Minibinder mutations against a bacterial DUF4154 domain-containing protein

The target is a DUF4154 domain-containing protein from bacteria, possibly a single domain of it: MKTPYPLLVLFSLLFVTGCQTTEPSHFASIFVEAPESSSRIMRKNVTLPVSGITIPILGKELTLAEDLLNTEVVETGEPDLRVVSLLVQLNRTAAAMIMDVTRQARGKHLVLVINDEAVGIMPIEDRVVDGNLFFFVERKGKNSKEAALEISRELNRSILLIRQLEDKK

The starting minibinder is: MEYLKTIPIEDDGFIGRVEVYRDGDDIRLRVYDEDGDLFFKVIITNPLPKSDDELLKIVRNLLPEARRFRAARQ

The predicted pose of the binder on its target:
């Protein structure tokens, strides 16, 4: 006769699997770099975890987690100059906000923050009209591709779960 | 990494093909131009399955950015 531990282990595996899928855990927001003319009260500094780049941002987020539609990892350029970026796609409302901000803030950066931690930046070289943002991201102990993949998986999982919660309301 | 299929693409002057691979829970796209050169790659981490038309829409959406980086190197 077998001990009860084999049955108990099987039951525990079912609980672990079920618990992993119920709530969103990674909430992204996008901020714009503060202009030099902004008041000190309206801005805060954020620091990227690997490079140590510190950017003053306006303290009000431009987008909320529910504004994200999808993320992907994109590799562009030739083999000797390959660039890895995290694509963040925004809904129509957030895309309109970003278009207006990027028109006014050329030469500054957008900053991607997840759960109050800055994880990425995007230089604003031109007005963004389609809600597609391409961030360079970092994570301690990871190269750029590993960081982008991990962040993309985390965000896409949370996007899915947020949509599921919205559908139940 | 498992090869799944190749989908032809033609969009506003771009002619090429998209090679589709499965890599664990990810779908990987390799986008080649008409000369057979690898133009860019996409890694799709979204767990929802995607049709060929949805994959092509993803690639088409990224053509402007891929072109921008190729031009910026010059």
């Amino acid at each position: 006769m077998k001990t009860p531990y084999p049955l108990l282990v099987l039951f525990s595996l079912l609980f672990v699997t079920g618990c992993q899928t119920t709530e969103p855990s990674h909430f992204a927001s996008i901020f714009v770099e503060a202009p030099e003319s902004s008041s000190r009260i309206m801005r805060k500094n954020v620091t990227l975890p690997v490079s140590g780049i510190t950017i003053p941002i306006l303290g009000k987020e431009l987008t909320l987690a529910e504004d994200l539609l999808n993320t992907e990892v994109v590799e562009t350029g030739e083999p000797d100059l390959r660039v890895v970026s995290l694509l963040v796609q925004l809904n129509r409302t957030a895309a309109a906000m970003i278009m207006d901000v990027t028109r006014q803030a050329r030469g500054k950066h957008l900053v991607l923050v997840i759960n109050d931690e800055a994880v990425g930046i995007m230089p604003i070289e031109d007005r963004v009209v389609d809600g597609n943002l391409f961030f360079f991201v970092e994570r301690k102990g990871k190269n750029s591709k590993e960081a982008a993949l991990e962040i993309s998986r985390e965000l896409n999982r949370s996007i899915l779960l947020i949509r599921q919660l919205e559908d139940k309301k | 990494m498992e090869y799944l299929k190749t989908i032809p693409i033609e969009d506003d002057g771009f002619i090429g093909r998209v090679e589709v691979y499965r890599d664990g829970d990810d779908i990987r796209l390799r986008v080649y131009d008409e000369d057979g050169d690898l133009f860019f790659k996409v890694i799709i981490t979204n767990p929802l399955p995607k049709s060929d038309d949805e994959l092509l829409k993803i690639v088409r959406n990224l053509l402007p950015e891929a072109r921008r980086f190729r031009a910026a190197r010059q």

All structures and outcomes here are computed rather than measured, so read every effect on binding as a prediction.

1. Does lysine in place of Arg28, which lies on the binder's third strand near the like-charged target Lys145, give the target a stronger partner than the starting design? No, the prediction is for an equivalent one, and the starting design remains the incumbent, the best so far. Lys28 also sits near Lys145, so any repulsion probably persists.

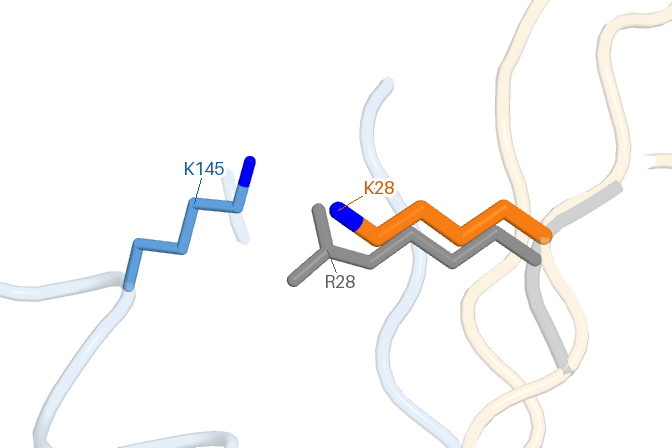
Lysine in place of binder Arg28 near target Lys145, with the old side chain gray, the new one orange and the target residue blue. Throughout, dashed lines are the polar contacts of just the one model drawn; some don't hold up in repeat predictions, and the text doesn't count them.

2. The binder's loop residue Thr45 hydrogen-bonds to target Ser152 and Asn156 and rests against Arg153. Is valine in place of Thr45 tolerated without loss of affinity? No, predicted affinity falls sharply. Valine touches Ser152 and Arg153 but makes no hydrogen bonds to them or to Asn156. Since it is nearly threonine's shape, the missing hydroxyl is the likely cause.

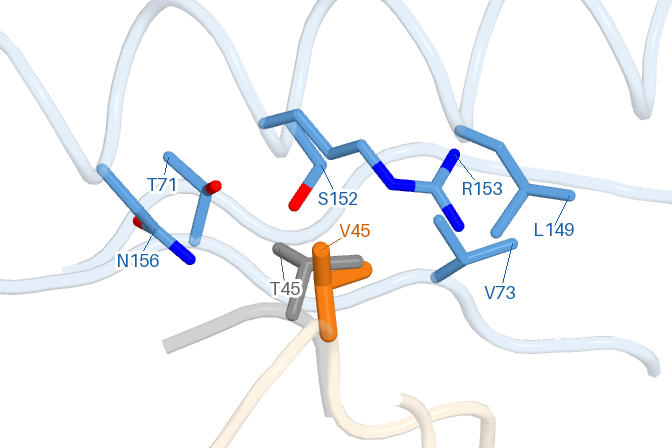
Valine in place of binder Thr45, with target Leu149, Ser152, Arg153 and Asn156.

3. Arg73, on the binder's helix, lies against target Glu78 and Leu81 and forms a salt bridge with Glu78. Is phenylalanine in place of Arg73 an improvement or a regression? Neither; predicted binding is on par with the incumbent, which stays. The ring keeps only the Leu81 contact. Elsewhere, binder Leu38 meets target Arg82, binder Arg70 meets target Glu78, and binder Lys41 is no longer near the like-charged Arg82, which together may offset the lost salt bridge.

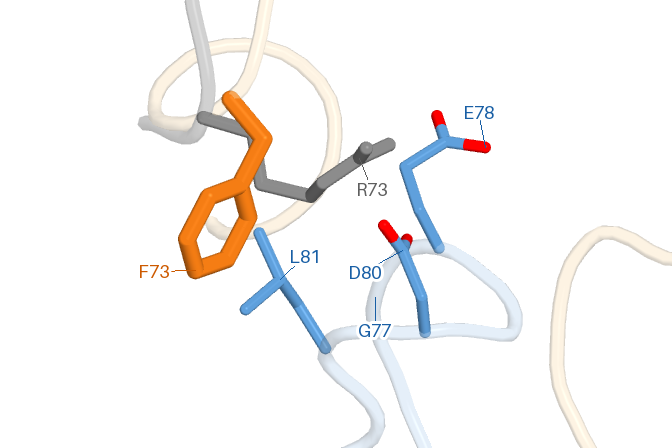
Phenylalanine in place of binder Arg73, with target Gly77, Glu78, Asp80 and Leu81.

4. If we put phenylalanine in place of Leu62, a binder helix residue nestled against target Val74 and Phe134, does the binder hold on any differently? Yes, its modelled hold is far weaker. The ring touches the same residues, but binder Asn61 loses its hydrogen bond to target Asn132, and binder Arg73 loses its packing and salt bridge with target Glu78. The extra bulk may push the helix out of position.

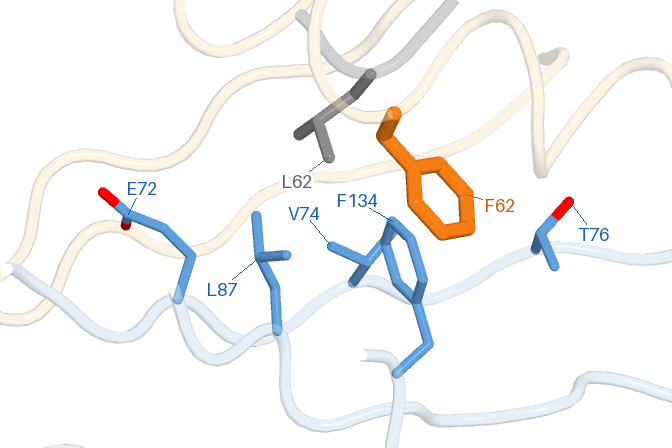
Phenylalanine in place of binder Leu62, with target Glu72, Val74, Leu87 and Phe134.

5. Binder Val42 touches target Glu72 from the fourth strand, between residues that hydrogen-bond to the target's backbone. Could you check whether phenylalanine in place of Val42 makes a stronger partner? It makes a far weaker one by prediction. The design has no reliable bound position, so its contacts are unknown. A large ring plausibly crowds the pairing of binder and target strands.

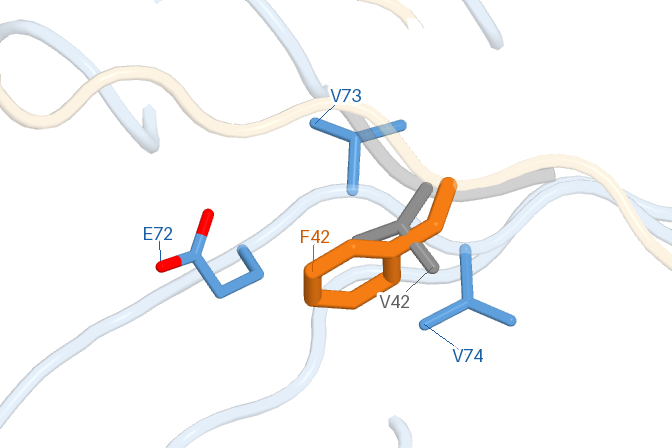
Phenylalanine in place of binder Val42, with target Glu72, Val73 and Val74.

6. Is aspartate in place of Val42, the same binder strand residue beside target Glu72, tolerated without loss of affinity? No, the predicted loss is large, and again the binder's placement is uncertain. Aspartate may repel Glu72, and it favors strands much less than valine does. Both mutations at this position suggest a need for a compact, uncharged side chain.

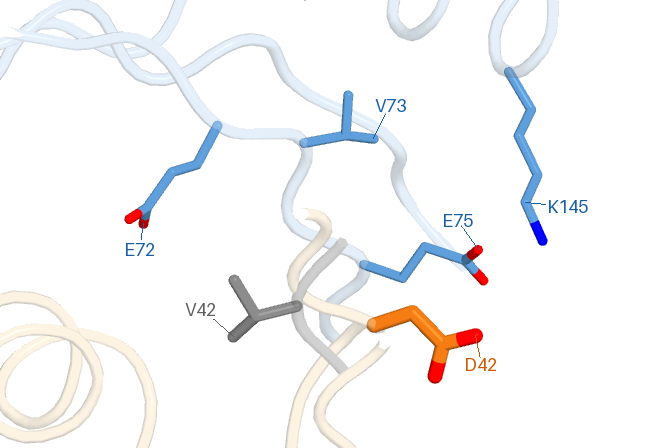
Aspartate in place of binder Val42, laid onto the earlier design's pose, with target Glu72, Val73, Glu75 and Lys145.

7. For binding, is tyrosine in place of Pro47, a binder loop residue that only grazes target Leu160, an improvement or a regression? A large regression is predicted. Tyrosine finds no lasting contact with the target, and the contacts alone do not explain the drop. Proline's rigidity may help shape the loop that carries binder Thr45.

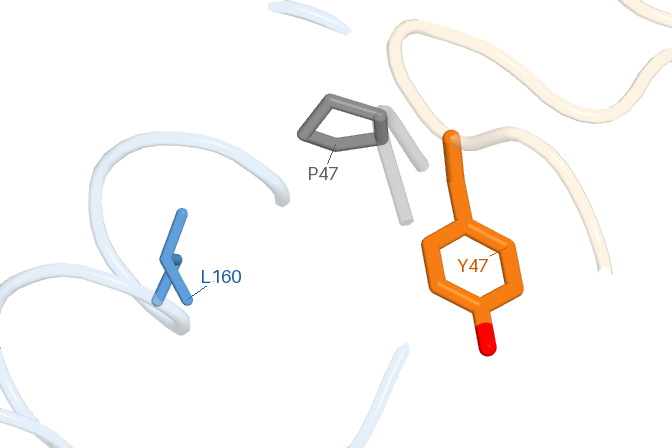
Tyrosine in place of binder Pro47, with target Leu160.

8. With glutamine in place of Asn46, a binder loop residue hydrogen-bonded to target Asn70, does the binder hold on any differently? Not really; the computed hold is about the same, and the incumbent stays. Glutamine keeps the bond and also reaches target Asn156. Either amide seems to serve, with little gained from the extra length.

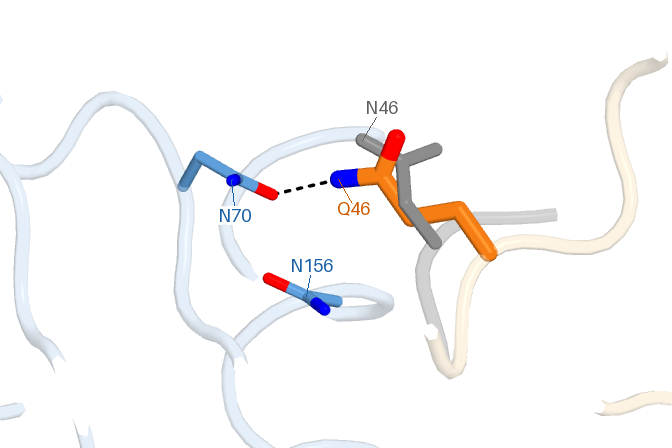
Glutamine in place of binder Asn46, with target Asn70 and Asn156.

9. Asp26, on the binder's third strand, forms a salt bridge with target Arg153. Does glutamine in place of Asp26 give the target a stronger partner? No, a much weaker one is predicted, with no dependable bound arrangement from which to read contacts. A neutral amide cannot form a salt bridge, so the charge pairing probably helps anchor the binder.

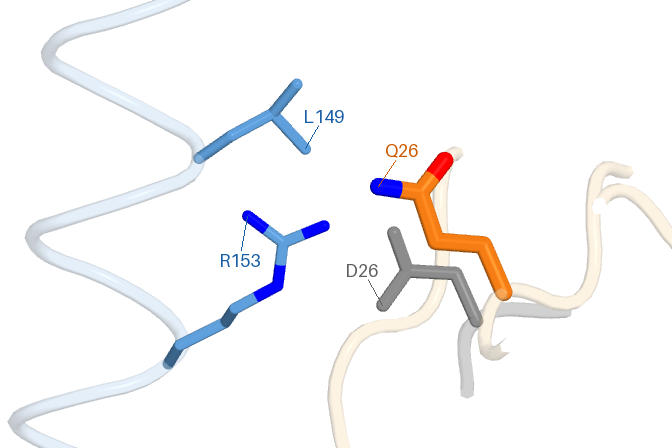
Glutamine in place of binder Asp26, with target Leu149 and Arg153.

10. Is tryptophan in place of Arg73, the binder helix residue that touches target Leu81 and pairs its charge with Glu78, tolerated without loss of affinity? Yes, predicted affinity is essentially unchanged, and the incumbent is kept. Tryptophan lies against both residues without the salt bridge. Its broad surface may roughly make up for the missing charge.

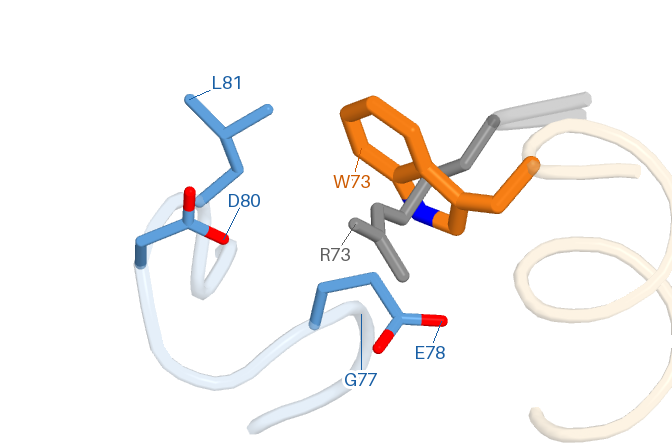
Tryptophan in place of binder Arg73, with target Gly77, Glu78, Asp80 and Leu81.

11. Is glutamine in place of Arg73, again replacing the binder residue that meets target Glu78 and Leu81, an improvement or a regression? It is an improvement in predicted binding, and this design becomes the incumbent. Gln73 fits against target Gly77, Glu78 and Leu81 and hydrogen-bonds to the backbone of Glu78 and Leu81. Binder Arg70 gains packing and a hydrogen bond with the backbone of target Gly77, while binder Phe69 reaches target Phe136. An amide that engages this target loop's backbone seems to suit it better than a charge or an aromatic ring.

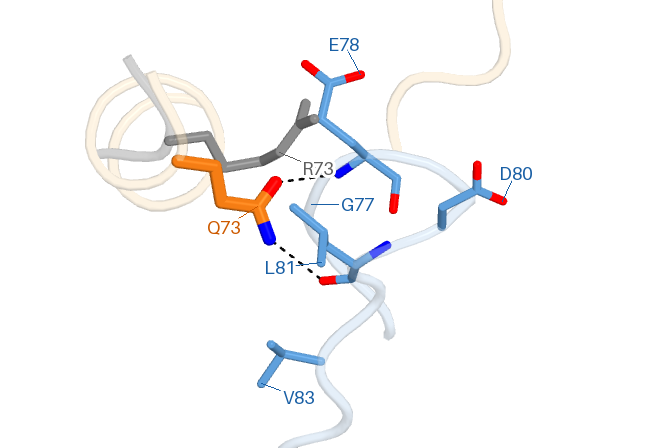
Glutamine in place of binder Arg73, with target Gly77, Glu78, Leu81 and Val83.

12. If we put asparagine in place of Ala66, a binder helix residue that just brushes target Thr76, does the hold change? Yes, it is predicted to loosen, so alanine stays. Asn66 hydrogen-bonds to Thr76, while binder Phe69 trades target Phe136 for Gly77. The new bond may not repay the cost of fitting in a larger polar residue that is less suited to a helix.

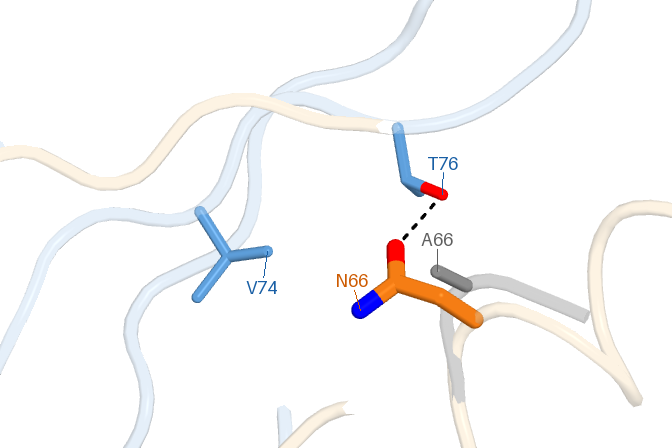
Asparagine in place of binder Ala66, with target Val74 and Thr76.

13. Does phenylalanine in place of Glu65, which leans on target Phe134 from the binder's helix, make a stronger partner than the incumbent? No, an equivalent one is expected, and glutamate is kept. The ring touches target Val74, Thr76, Ser85 and Phe134, and binder Phe69 gains contact with target Gly77. The contacts do not explain why this wider packing brings no benefit.

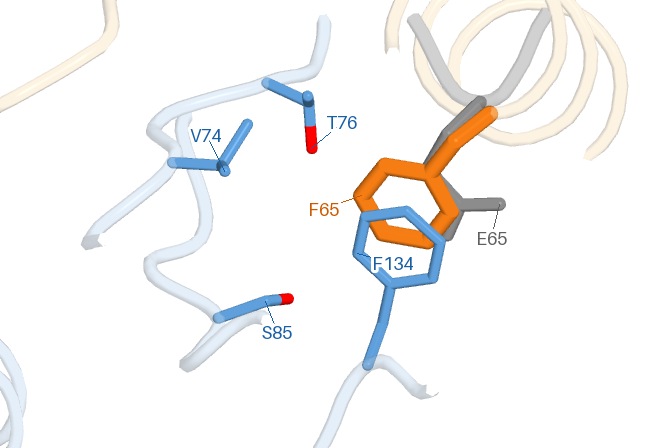
Phenylalanine in place of binder Glu65, with target Val74, Thr76, Ser85 and Phe134.

14. Can the binder take tryptophan in place of Glu65, the same helix residue against target Phe134, without losing affinity? No, computed affinity drops. Trp65 touches target Val74, Glu75, Thr76 and Phe134, and the backbone of binder Phe39 gains a hydrogen bond to Thr76. However, binder Phe69 leaves target Phe136, and binder Arg70 loses its packing against target Gly77 and Glu78. The site may have room for phenylalanine, while the larger ring disturbs contacts farther along the helix.

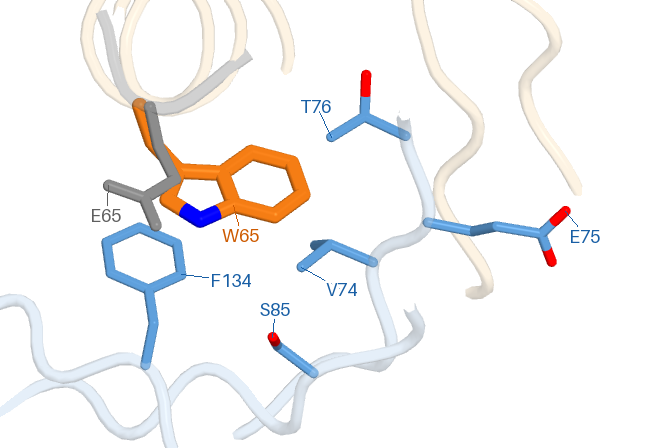
Tryptophan in place of binder Glu65, with target Val74, Glu75, Thr76 and Phe134.

15. Is alanine in place of Lys57, a binder helix residue with no consistent target contact, an improvement or a regression? Predicted binding improves, and this design, which also carries Gln73, becomes the incumbent. Alanine makes no consistent contact either, so the interface offers no explanation. Its strong preference for helices may steady the binder itself.

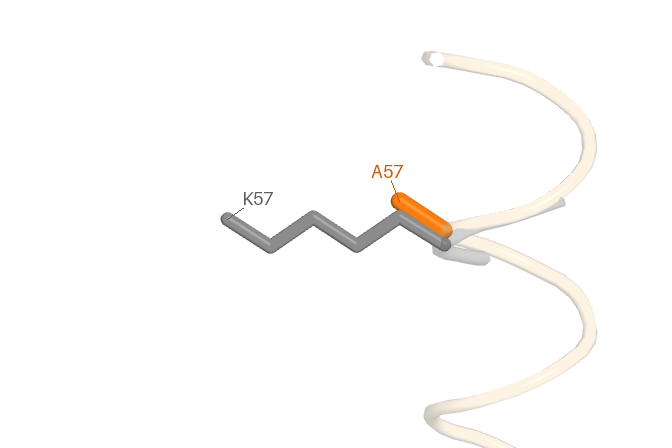
Alanine in place of binder Lys57, with no target residue close enough to be drawn.

16. With arginine in place of Phe69, which rests on target Thr76 and Val83 from the binder's helix, does the binder hold on any differently? Yes, it is predicted to hold on better, and this design becomes the incumbent. Arg69 keeps those contacts and adds target Gly77. Its long chain probably preserves the packing, while its positive tip may suit the nearby acidic target loop, although no salt bridge from it is seen.

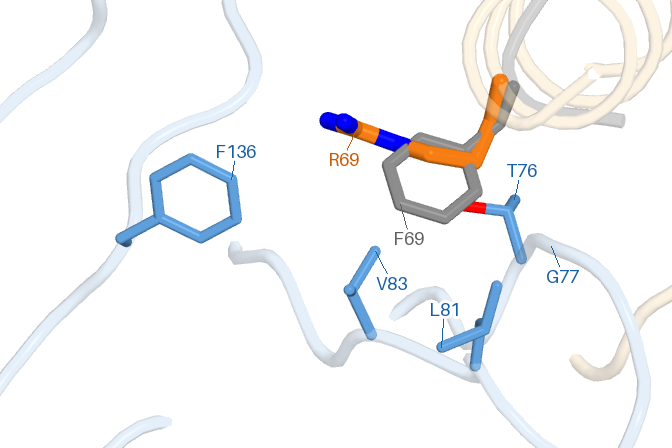
Arginine in place of binder Phe69, with target Thr76, Gly77, Leu81, Val83 and Phe136.

The best design overall has alanine in place of Lys57, arginine in place of Phe69 and glutamine in place of Arg73. It ranks far above the starting design in predicted binding, and its interface is modelled with confidence.

Its sequence is: MEYLKTIPIEDDGFIGRVEVYRDGDDIRLRVYDEDGDLFFKVIITNPLPKSDDELLAIVRNLLPEARRRRAAQQ

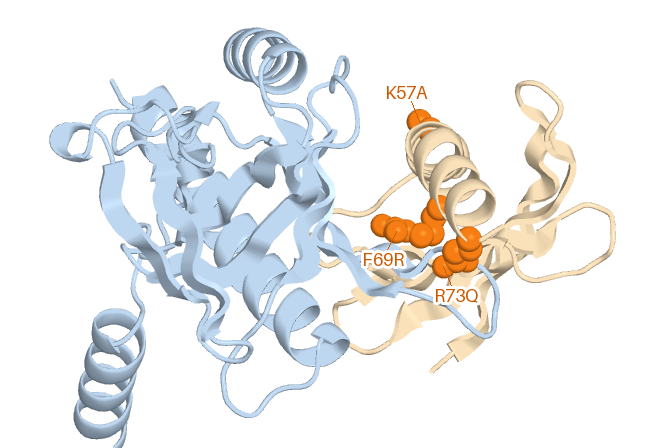
The whole final complex, with the target pale blue, the binder pale orange and the side chains that differ from the start as orange spheres.

What does this target want from a binder? The predictions favor a strand that pairs with the target's own, with the backbones of binder Lys41 and Ile43 bonded to target Glu75 and Val73 and a compact valine between them. Facing the target's helix, they favor a negative charge at binder position 26 for target Arg153, and a threonine hydroxyl at binder position 45 for target Ser152 and Asn156, with binder Pro47 kept in the loop.

Along the binder's helix, they favor leucine at 62 against target Val74 and Phe134, alanine at 57 and 66, arginine at 69 against target Thr76, Gly77 and Val83, and glutamine at 73 to bond with the backbone of target Glu78 and Leu81. Lysine at binder position 28, glutamine at 46 and phenylalanine at 65 make little predicted difference. The predictions argue against a ring or a negative charge at binder position 42, bulkier residues at 62 and 66, tryptophan at 65, tyrosine at 47, and removing the charge at 26 or the hydroxyl at 45.